Designing a minibinder for a muconolactone isomerase domain-containing protein

The target is a muconolactone isomerase domain-containing protein from Nitrososphaeria.

Target sequence: MLYLITGEWIEDPTVSLQEYATLWDQMVRPSLETLSNTADEKKTGGVFAGQRAGVLILDVSSHEEVGRFLGSLPFFGRIKWNVTPLQSYRSAIERDSKALGGKG

Starting binder sequence: SRVSLDEAARRLRRSMRRLARAADASEDDADRVVDELARSIRRRHGDSVRPEDRAAVLAKFFELLKKYFPDFPALWGRFYGLYRPFAREIVRQ

Co-folded model of the target and the binder:
Amino acid sequence: MLYLITGEWIEDPTVSLQEYATLWDQMVRPSLETLSNTADEKKTGGVFAGQRAGVLILDVSSHEEVGRFLGSLPFFGRIKWNVTPLQSYRSAIERDSKALGGKG
Amino acid sequence: SRVSLDEAARRLRRSMRRLARAADASEDDADRVVDELARSIRRRHGDSVRPEDRAAVLAKFFELLKKYFPDFPALWGRFYGLYRPFAREIVRQ
Repeated sequence: MLYLITGEWIEDPTVSLQEYATLWDQMVRPSLETLSNTADEKKTGGVFAGQRAGVLILDVSSHEEVGRFLGSLPFFGRIKWNVTPLQSYRSAIERDSKALGGKG
Repeated sequence: SRVSLDEAARRLRRSMRRLARAADASEDDADRVVDELARSIRRRHGDSVRPEDRAAVLAKFFELLKKYFPDFPALWGRFYGLYRPFAREIVRQ
């Protein structure tokens, strides 16, 4: 099953550059390494250019597996996540055609 | 800051224990993180932390998270969310 996942870093303007360097080393970089290993070769995700936000299409068997994957990321608690299940275009055509009484 | 280090640490401990329990992780290890952090702050900085020392205190916090929650990296970001109000209470100015 495919899931569209977007995530945005929760900005905290009280965090200094020195503090952010720690957050980068301990949470952000390791999380991005995992996302890179998951998505870069397959071209199924990336960081929005010039933003602390990104997208991933994840192919897993259930929404519980989405939760486990995202929950494994060190920066999980500092990202505003949105998860949307995807249906294939073919499946949408077939379902709506059946619901409307056939060839349609 | 209006809240003592001891009171700020008590608040942080309470919230970190609750989070650890919800995540089926060790509440005792959450206590150890907070207790060792507060001890480190008192020894190095006294009852409050100067703004320029905030980064050192945060680095110590993550050092302790890696020590006591090495198998729960996903919790580090959530624990950091609980750390933020604690840091605001103990940092001067």

Every structure and every effect on binding described here is a computed prediction, and none has been measured.

1. In terms of predicted binding, F62Y is a large step backward from the running best, which for now is the starting design. Phe62, on the binder's third helix, rests against the target's Thr22, Leu23, Gln26 and Met27. With tyrosine there, the model cannot place the binder reliably. The only addition is a hydroxyl, which suggests that this partly greasy patch has little room for anything more on the ring.

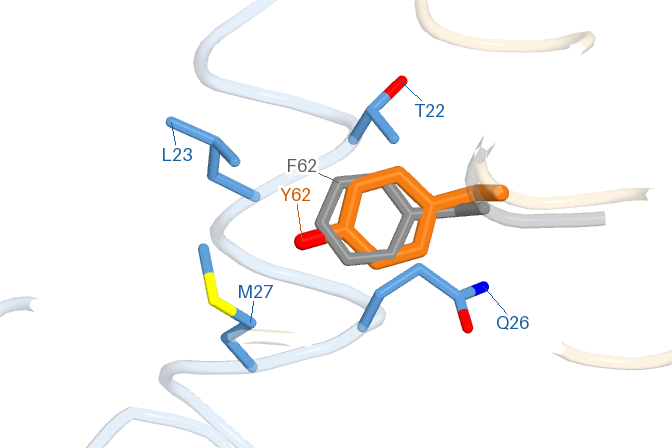
F62Y beside the target's Thr22, Leu23, Gln26 and Met27, with the old side chain in gray, the new one in orange and target residues in blue. Each close-up shows one of several predicted models, with close polar atoms joined by dashes; the description keeps to bonds found in a majority of the models.

2. With Y80S in place, the binder is expected to bind far worse than the running best. Tyr80, on the binder's fourth helix, lies against the target's Leu23, Met27 and Arg78. The serine variant has no trustworthy binding arrangement. Serine keeps a hydroxyl but gives up the ring, so it is probably too short to cover those side chains.

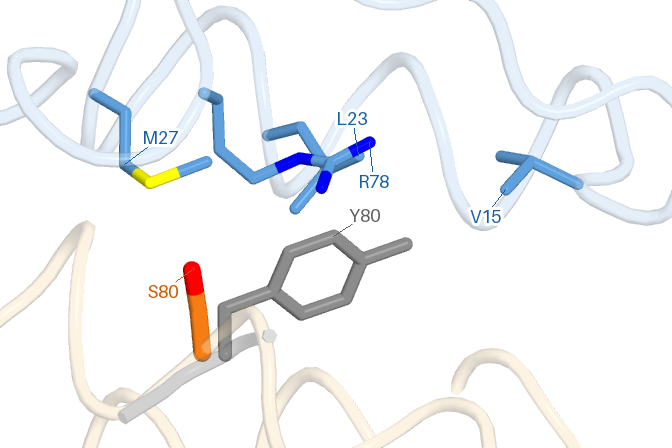
Y80S, laid onto the earlier design's pose, with the target's Val15, Leu23, Met27 and Arg78.

3. Against the target, Y80E makes for a worse predicted binder than the running best. Glutamate could in principle pair with the target's Arg78, but it would also put a charge where the tyrosine ring meets the target's Leu23 and Met27. That mismatch is a likely cause, though the modelled complex is too uncertain to show it.

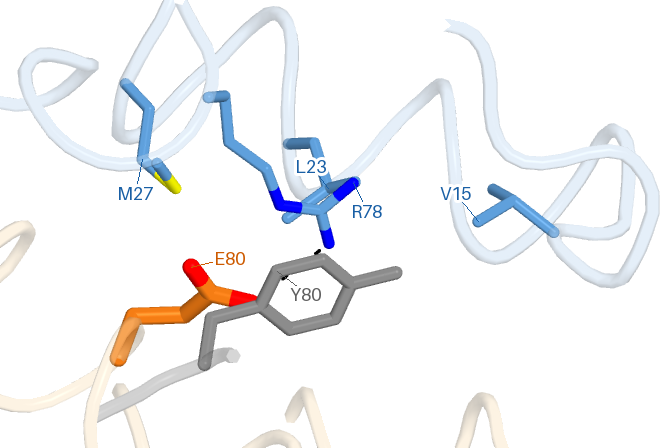
Y80E with the target's Val15, Leu23, Met27 and Arg78.

4. The E52D/P73L form of the binder is predicted to grip the target less tightly than the running best. Glu52, on the third helix, only grazes the target's Gln18, while Pro73, on the fourth, sits against the target's Pro74. One mutation shortens an acidic side chain and the other trades a rigid ring for a bulkier, flexible group. The variant does not dock convincingly, and the loss cannot be assigned to either.

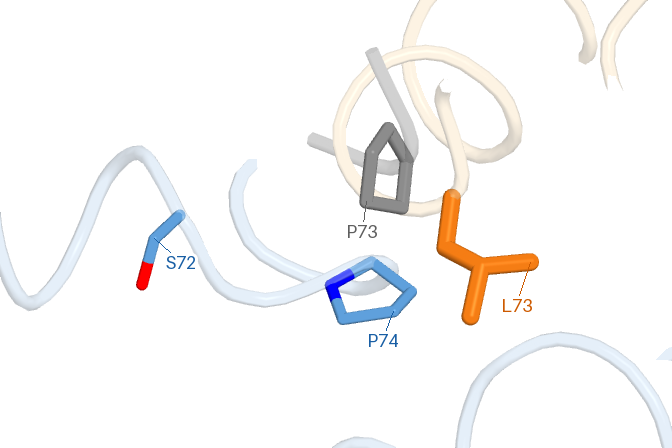
The P73L mutation with the target's Ser72 and Pro74.

5. For predicted binding, A74I/Y80F falls far behind the running best. The binder's small Ala74 fits against the target's Gly71 and Ser72, where a branched isoleucine could be crowded. Phenylalanine at position 80 keeps the ring but drops the hydroxyl. No dependable complex emerges, and either mutation, or both, could be responsible.

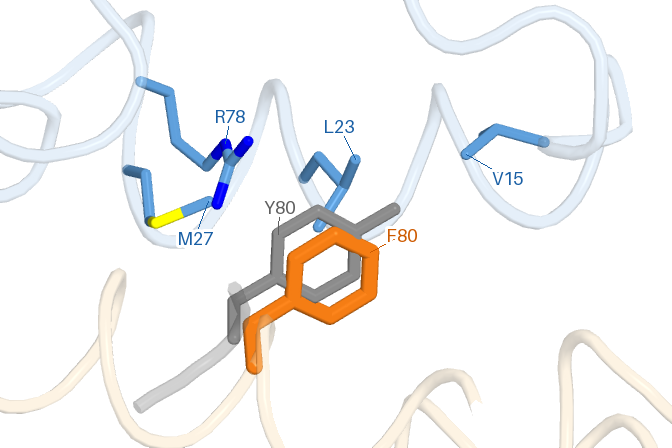
The Y80F mutation with the target's Val15, Leu23, Met27 and Arg78.

6. With W76Y, the binder plausibly binds better than the running best, according to the prediction. Trp76, on the fourth helix, only brushes the target's Gln26, Met27 and Pro74, whereas tyrosine settles against Met27. Methionine is a good partner for aromatic rings, and the smaller ring appears to fit it more snugly. W76Y is carried forward in the new running best.

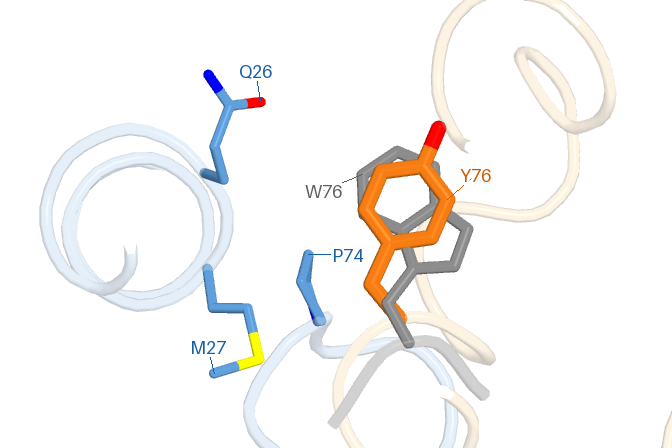
W76Y with the target's Gln26, Met27 and Pro74.

7. R84A makes for a weaker binder than the running best, as modelled. Arg84, on the fourth helix, forms a salt bridge with the target's Asp12, though it also sits near the like charge of the target's Arg78. Alanine makes no lasting contact at all. What the long, charged side chain offers seems to outweigh the repulsion.

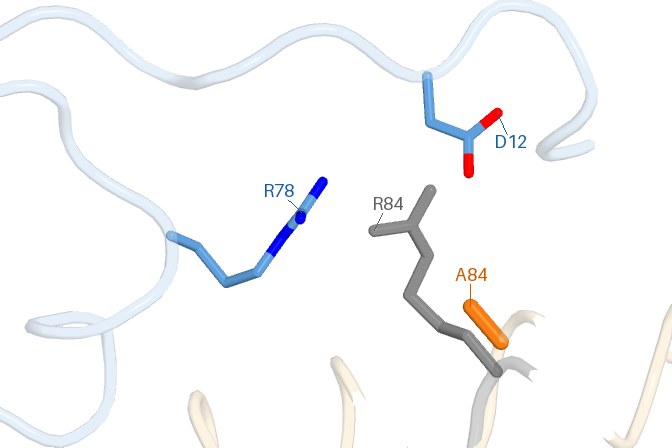
R84A with the target's Asp12 and Arg78.

8. The L58I/F62W form is expected to hold the target far less tightly than the running best. Leu58 lies one turn from Phe62 on the third helix, against the target's Glu19, Thr22 and Leu23. Isoleucine moves the branch closer to the backbone, and tryptophan enlarges the neighboring ring. Both remain hydrophobic, so shape may be the trouble, but the binder's placement is too doubtful to tell.

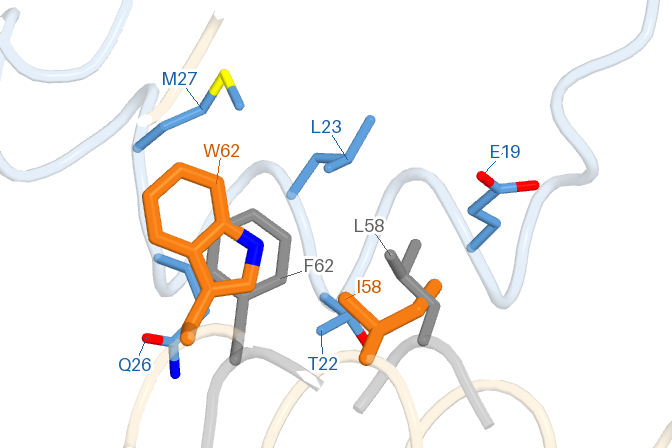
L58I/F62W with the target's Glu19, Thr22, Leu23, Gln26 and Met27.

9. In predicted binding, F62W alone is a large step down from the running best. Tryptophan touches the same target residues as phenylalanine (Thr22, Leu23, Gln26 and Met27), and the binder's Lys66 even gains a hydrogen bond to Gln26, so the contacts do not explain the loss. Taken with F62Y, it suggests a site that dislikes larger, more polar rings. F62W could also account for the previous result, leaving the effect of L58I unknown.

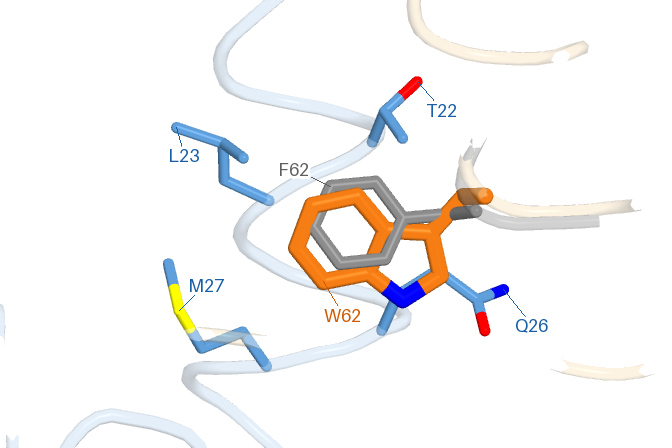
F62W with the target's Thr22, Leu23, Gln26 and Met27.

10. With P51E/G81N in place, the binder is predicted to bind better than the running best. Position 51, on the third helix, has no consistent contact with the target before or after. Gly81, on the fourth helix, has none either, but asparagine hydrogen-bonds to the backbone of the target's Gly77 and to the target's Arg78. A short amide suits the polar groups of this loop and is the more visible explanation, although P51E may contribute. Both mutations join the running best.

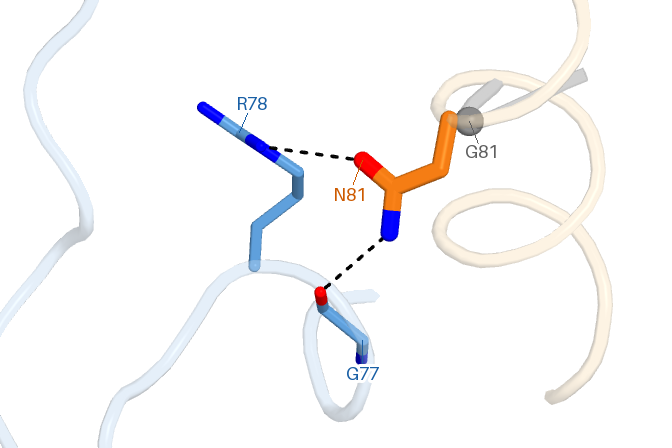
The G81N mutation with the target's Gly77 and Arg78.

11. Against the target, Y80F by itself gives a poorer predicted binder than the running best. Phenylalanine still lies on the target's Leu23, Met27 and Arg78, and no lost hydrogen bond is evident to explain the drop. Since serine and glutamate also fare worse, the position seems to need the ring and the hydroxyl together.

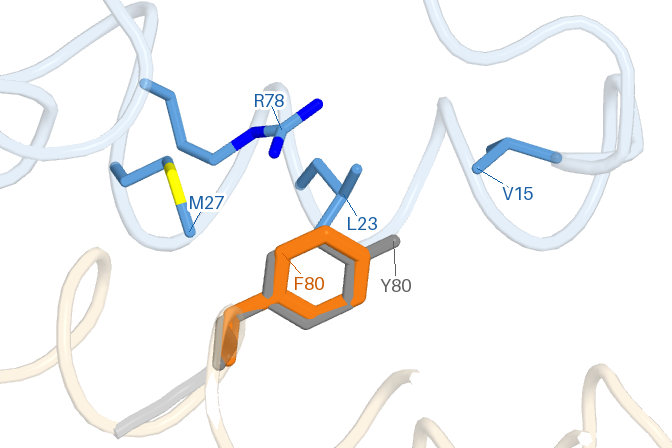
Y80F with the target's Val15, Leu23, Met27 and Arg78.

12. The A74E/R84I form is predicted to grip about as tightly as the running best, which stays unchanged. Glutamate at position 74 leans on the target's Ser72, as alanine does. Isoleucine at 84 gives up the salt bridge to the target's Asp12 and the repulsion from its Arg78, and only skims both residues. Given R84A, either isoleucine is a better substitute than alanine or A74E offsets a loss. The salt bridge is evidently not indispensable in every setting.

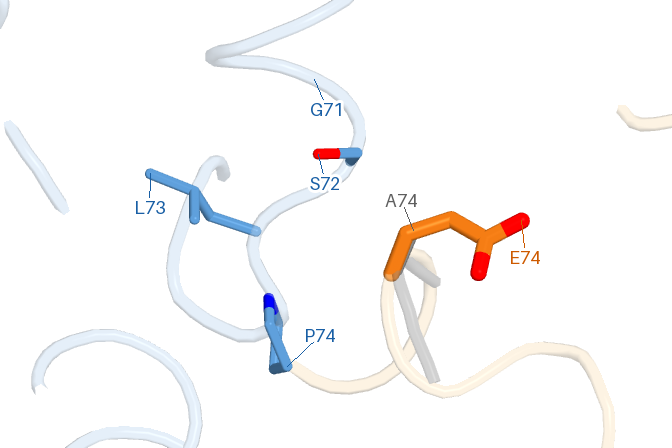
The A74E mutation with the target's Gly71, Ser72, Leu73 and Pro74.

13. As far as predicted binding goes, R78H is a setback from the running best. This is the binder's own Arg78, on the fourth helix, which rests on the target's Phe76. Histidine keeps that contact, so the cause is not obvious. Arginine's reach and positive charge may suit an aromatic ring better than the shorter, mostly neutral histidine does.

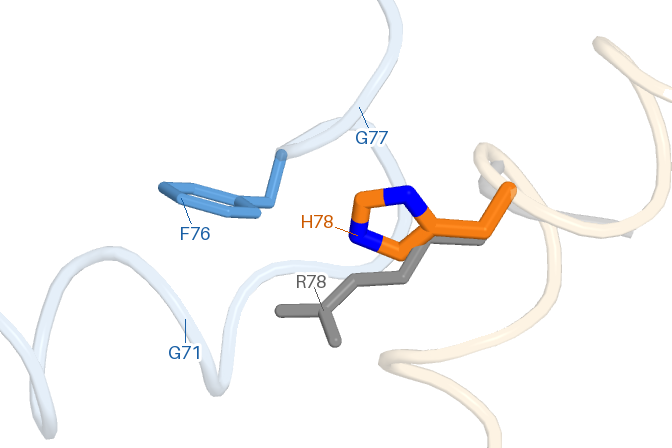
The binder's R78H mutation with the target's Gly71, Phe76 and Gly77.

14. With R54V/P73G, the binder is expected to bind much worse than the running best. Arg54, on the third helix, lies along the target's Glu19 and forms a salt bridge with it. Valine keeps the touch but loses the charge pairing. Position 73 has only a glancing contact with the target's Pro74, as proline or as glycine. The lost salt bridge is the likelier cause, but glycine could also loosen the fourth helix.

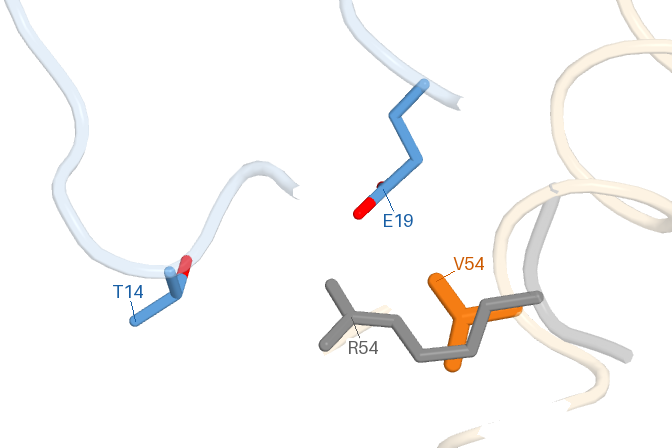
The R54V mutation with the target's Thr14 and Glu19.

15. A74G makes for a better predicted binder than the running best. Alanine presses on the target's Ser72, while glycine lightly touches a longer stretch: Gly71, Ser72, Leu73, Pro74 and Phe76. Removing the methyl may let the helix nestle along this loop. Size is unlikely to be the whole story, since glutamate is tolerated here alongside R84I. A74G is kept in the new running best.

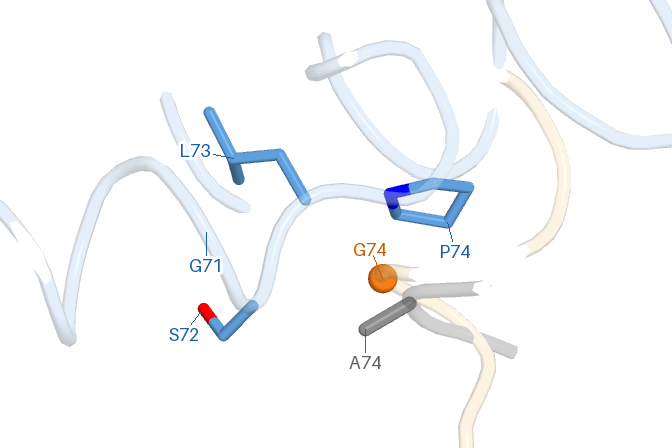
A74G with the target's Gly71, Ser72, Leu73 and Pro74.

16. The A55L/R84T form is modelled as gripping far less tightly than the running best. Leucine at 55, on the third helix, meets the target's Gln18 and Glu19 as alanine does, while threonine at 84 loses the salt bridge to the target's Asp12. Other contacts shift too. The binder's Arg54 no longer hydrogen-bonds to the target's Thr14 backbone or lies against its Glu19, and the binder's Leu58 leaves the target's Leu23. A new hydrogen bond from the binder's Tyr80 to Glu19 does not compensate. Leucine may wedge the third helix away, though the two mutations cannot be separated.

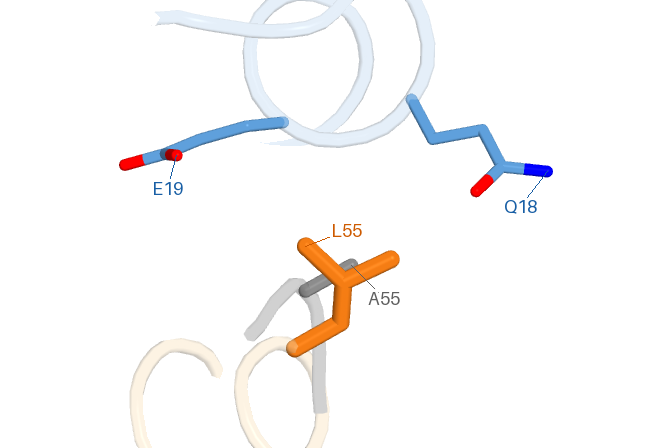
The A55L mutation with the target's Gln18 and Glu19.

17. In terms of predicted binding, N81W is a large step backward from the running best. Tryptophan leans on the target's Arg78 but loses asparagine's hydrogen bonds to that residue and to the target's Gly77 backbone. Bulk appears to be a poor substitute for well-placed polar groups here, which supports a role for Asn81 in the earlier gain.

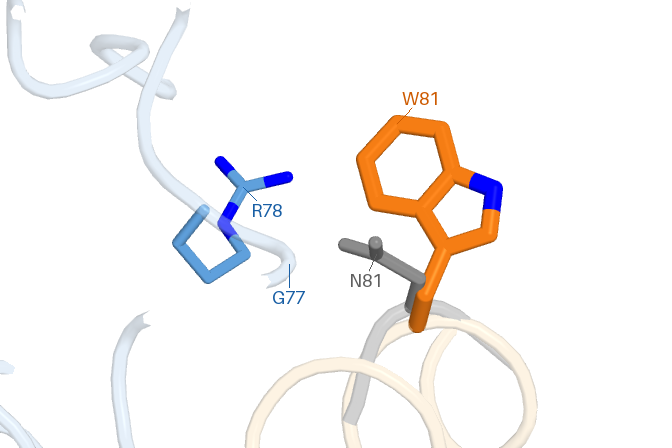
N81W with the target's Gly77 and Arg78.

The best design overall carries P51E/A74G/W76Y/G81N. It is predicted to bind far better than the starting design, with a confidently modelled interface.

Final binder sequence: SRVSLDEAARRLRRSMRRLARAADASEDDADRVVDELARSIRRRHGDSVREEDRAAVLAKFFELLKKYFPDFPGLYGRFYNLYRPFAREIVRQ

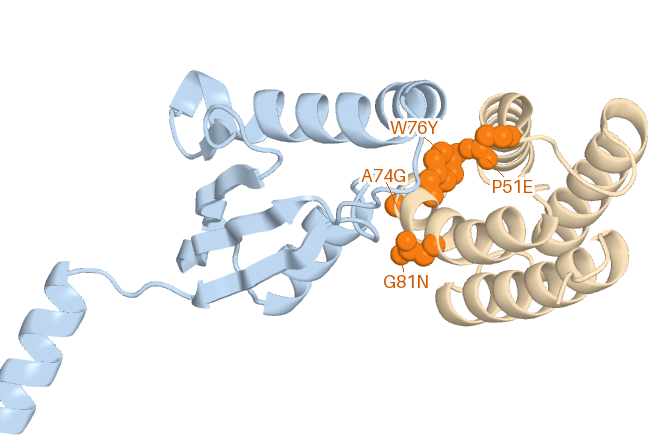
The final complex, with the target in pale blue, the binder in pale orange and the side chains that differ from the start as orange spheres.

The predictions favor a binder that covers the target's Leu23 and Met27 with closely fitted hydrophobic and aromatic side chains: Leu58, Phe62, Tyr76 and Tyr80. Even near relatives fare worse, including tyrosine or tryptophan at 62, tryptophan at 76 and phenylalanine at 80. Serine and glutamate at 80 are also best avoided.

Around that core, the predictions favor polar partners for the target's acids and loops. The binder's Arg54 pairs with the target's Glu19 and reaches its Thr14 backbone, and the binder's Arg84 pairs with the target's Asp12, though that bridge is more negotiable. Position 81 does best with asparagine, bonded to the target's Gly77 and Arg78, and poorly with bulky tryptophan. Binder position 78 prefers arginine to histidine against the target's Phe76.

Where the chains run close, small residues are the safer choice in these models. The binder's Gly74 follows the target's loop, its Gly77 makes a backbone hydrogen bond with the target's Pro74, and its Ala55 fits against the target's Gln18 and Glu19, although the evidence against enlarging Ala55 comes only from a double mutation.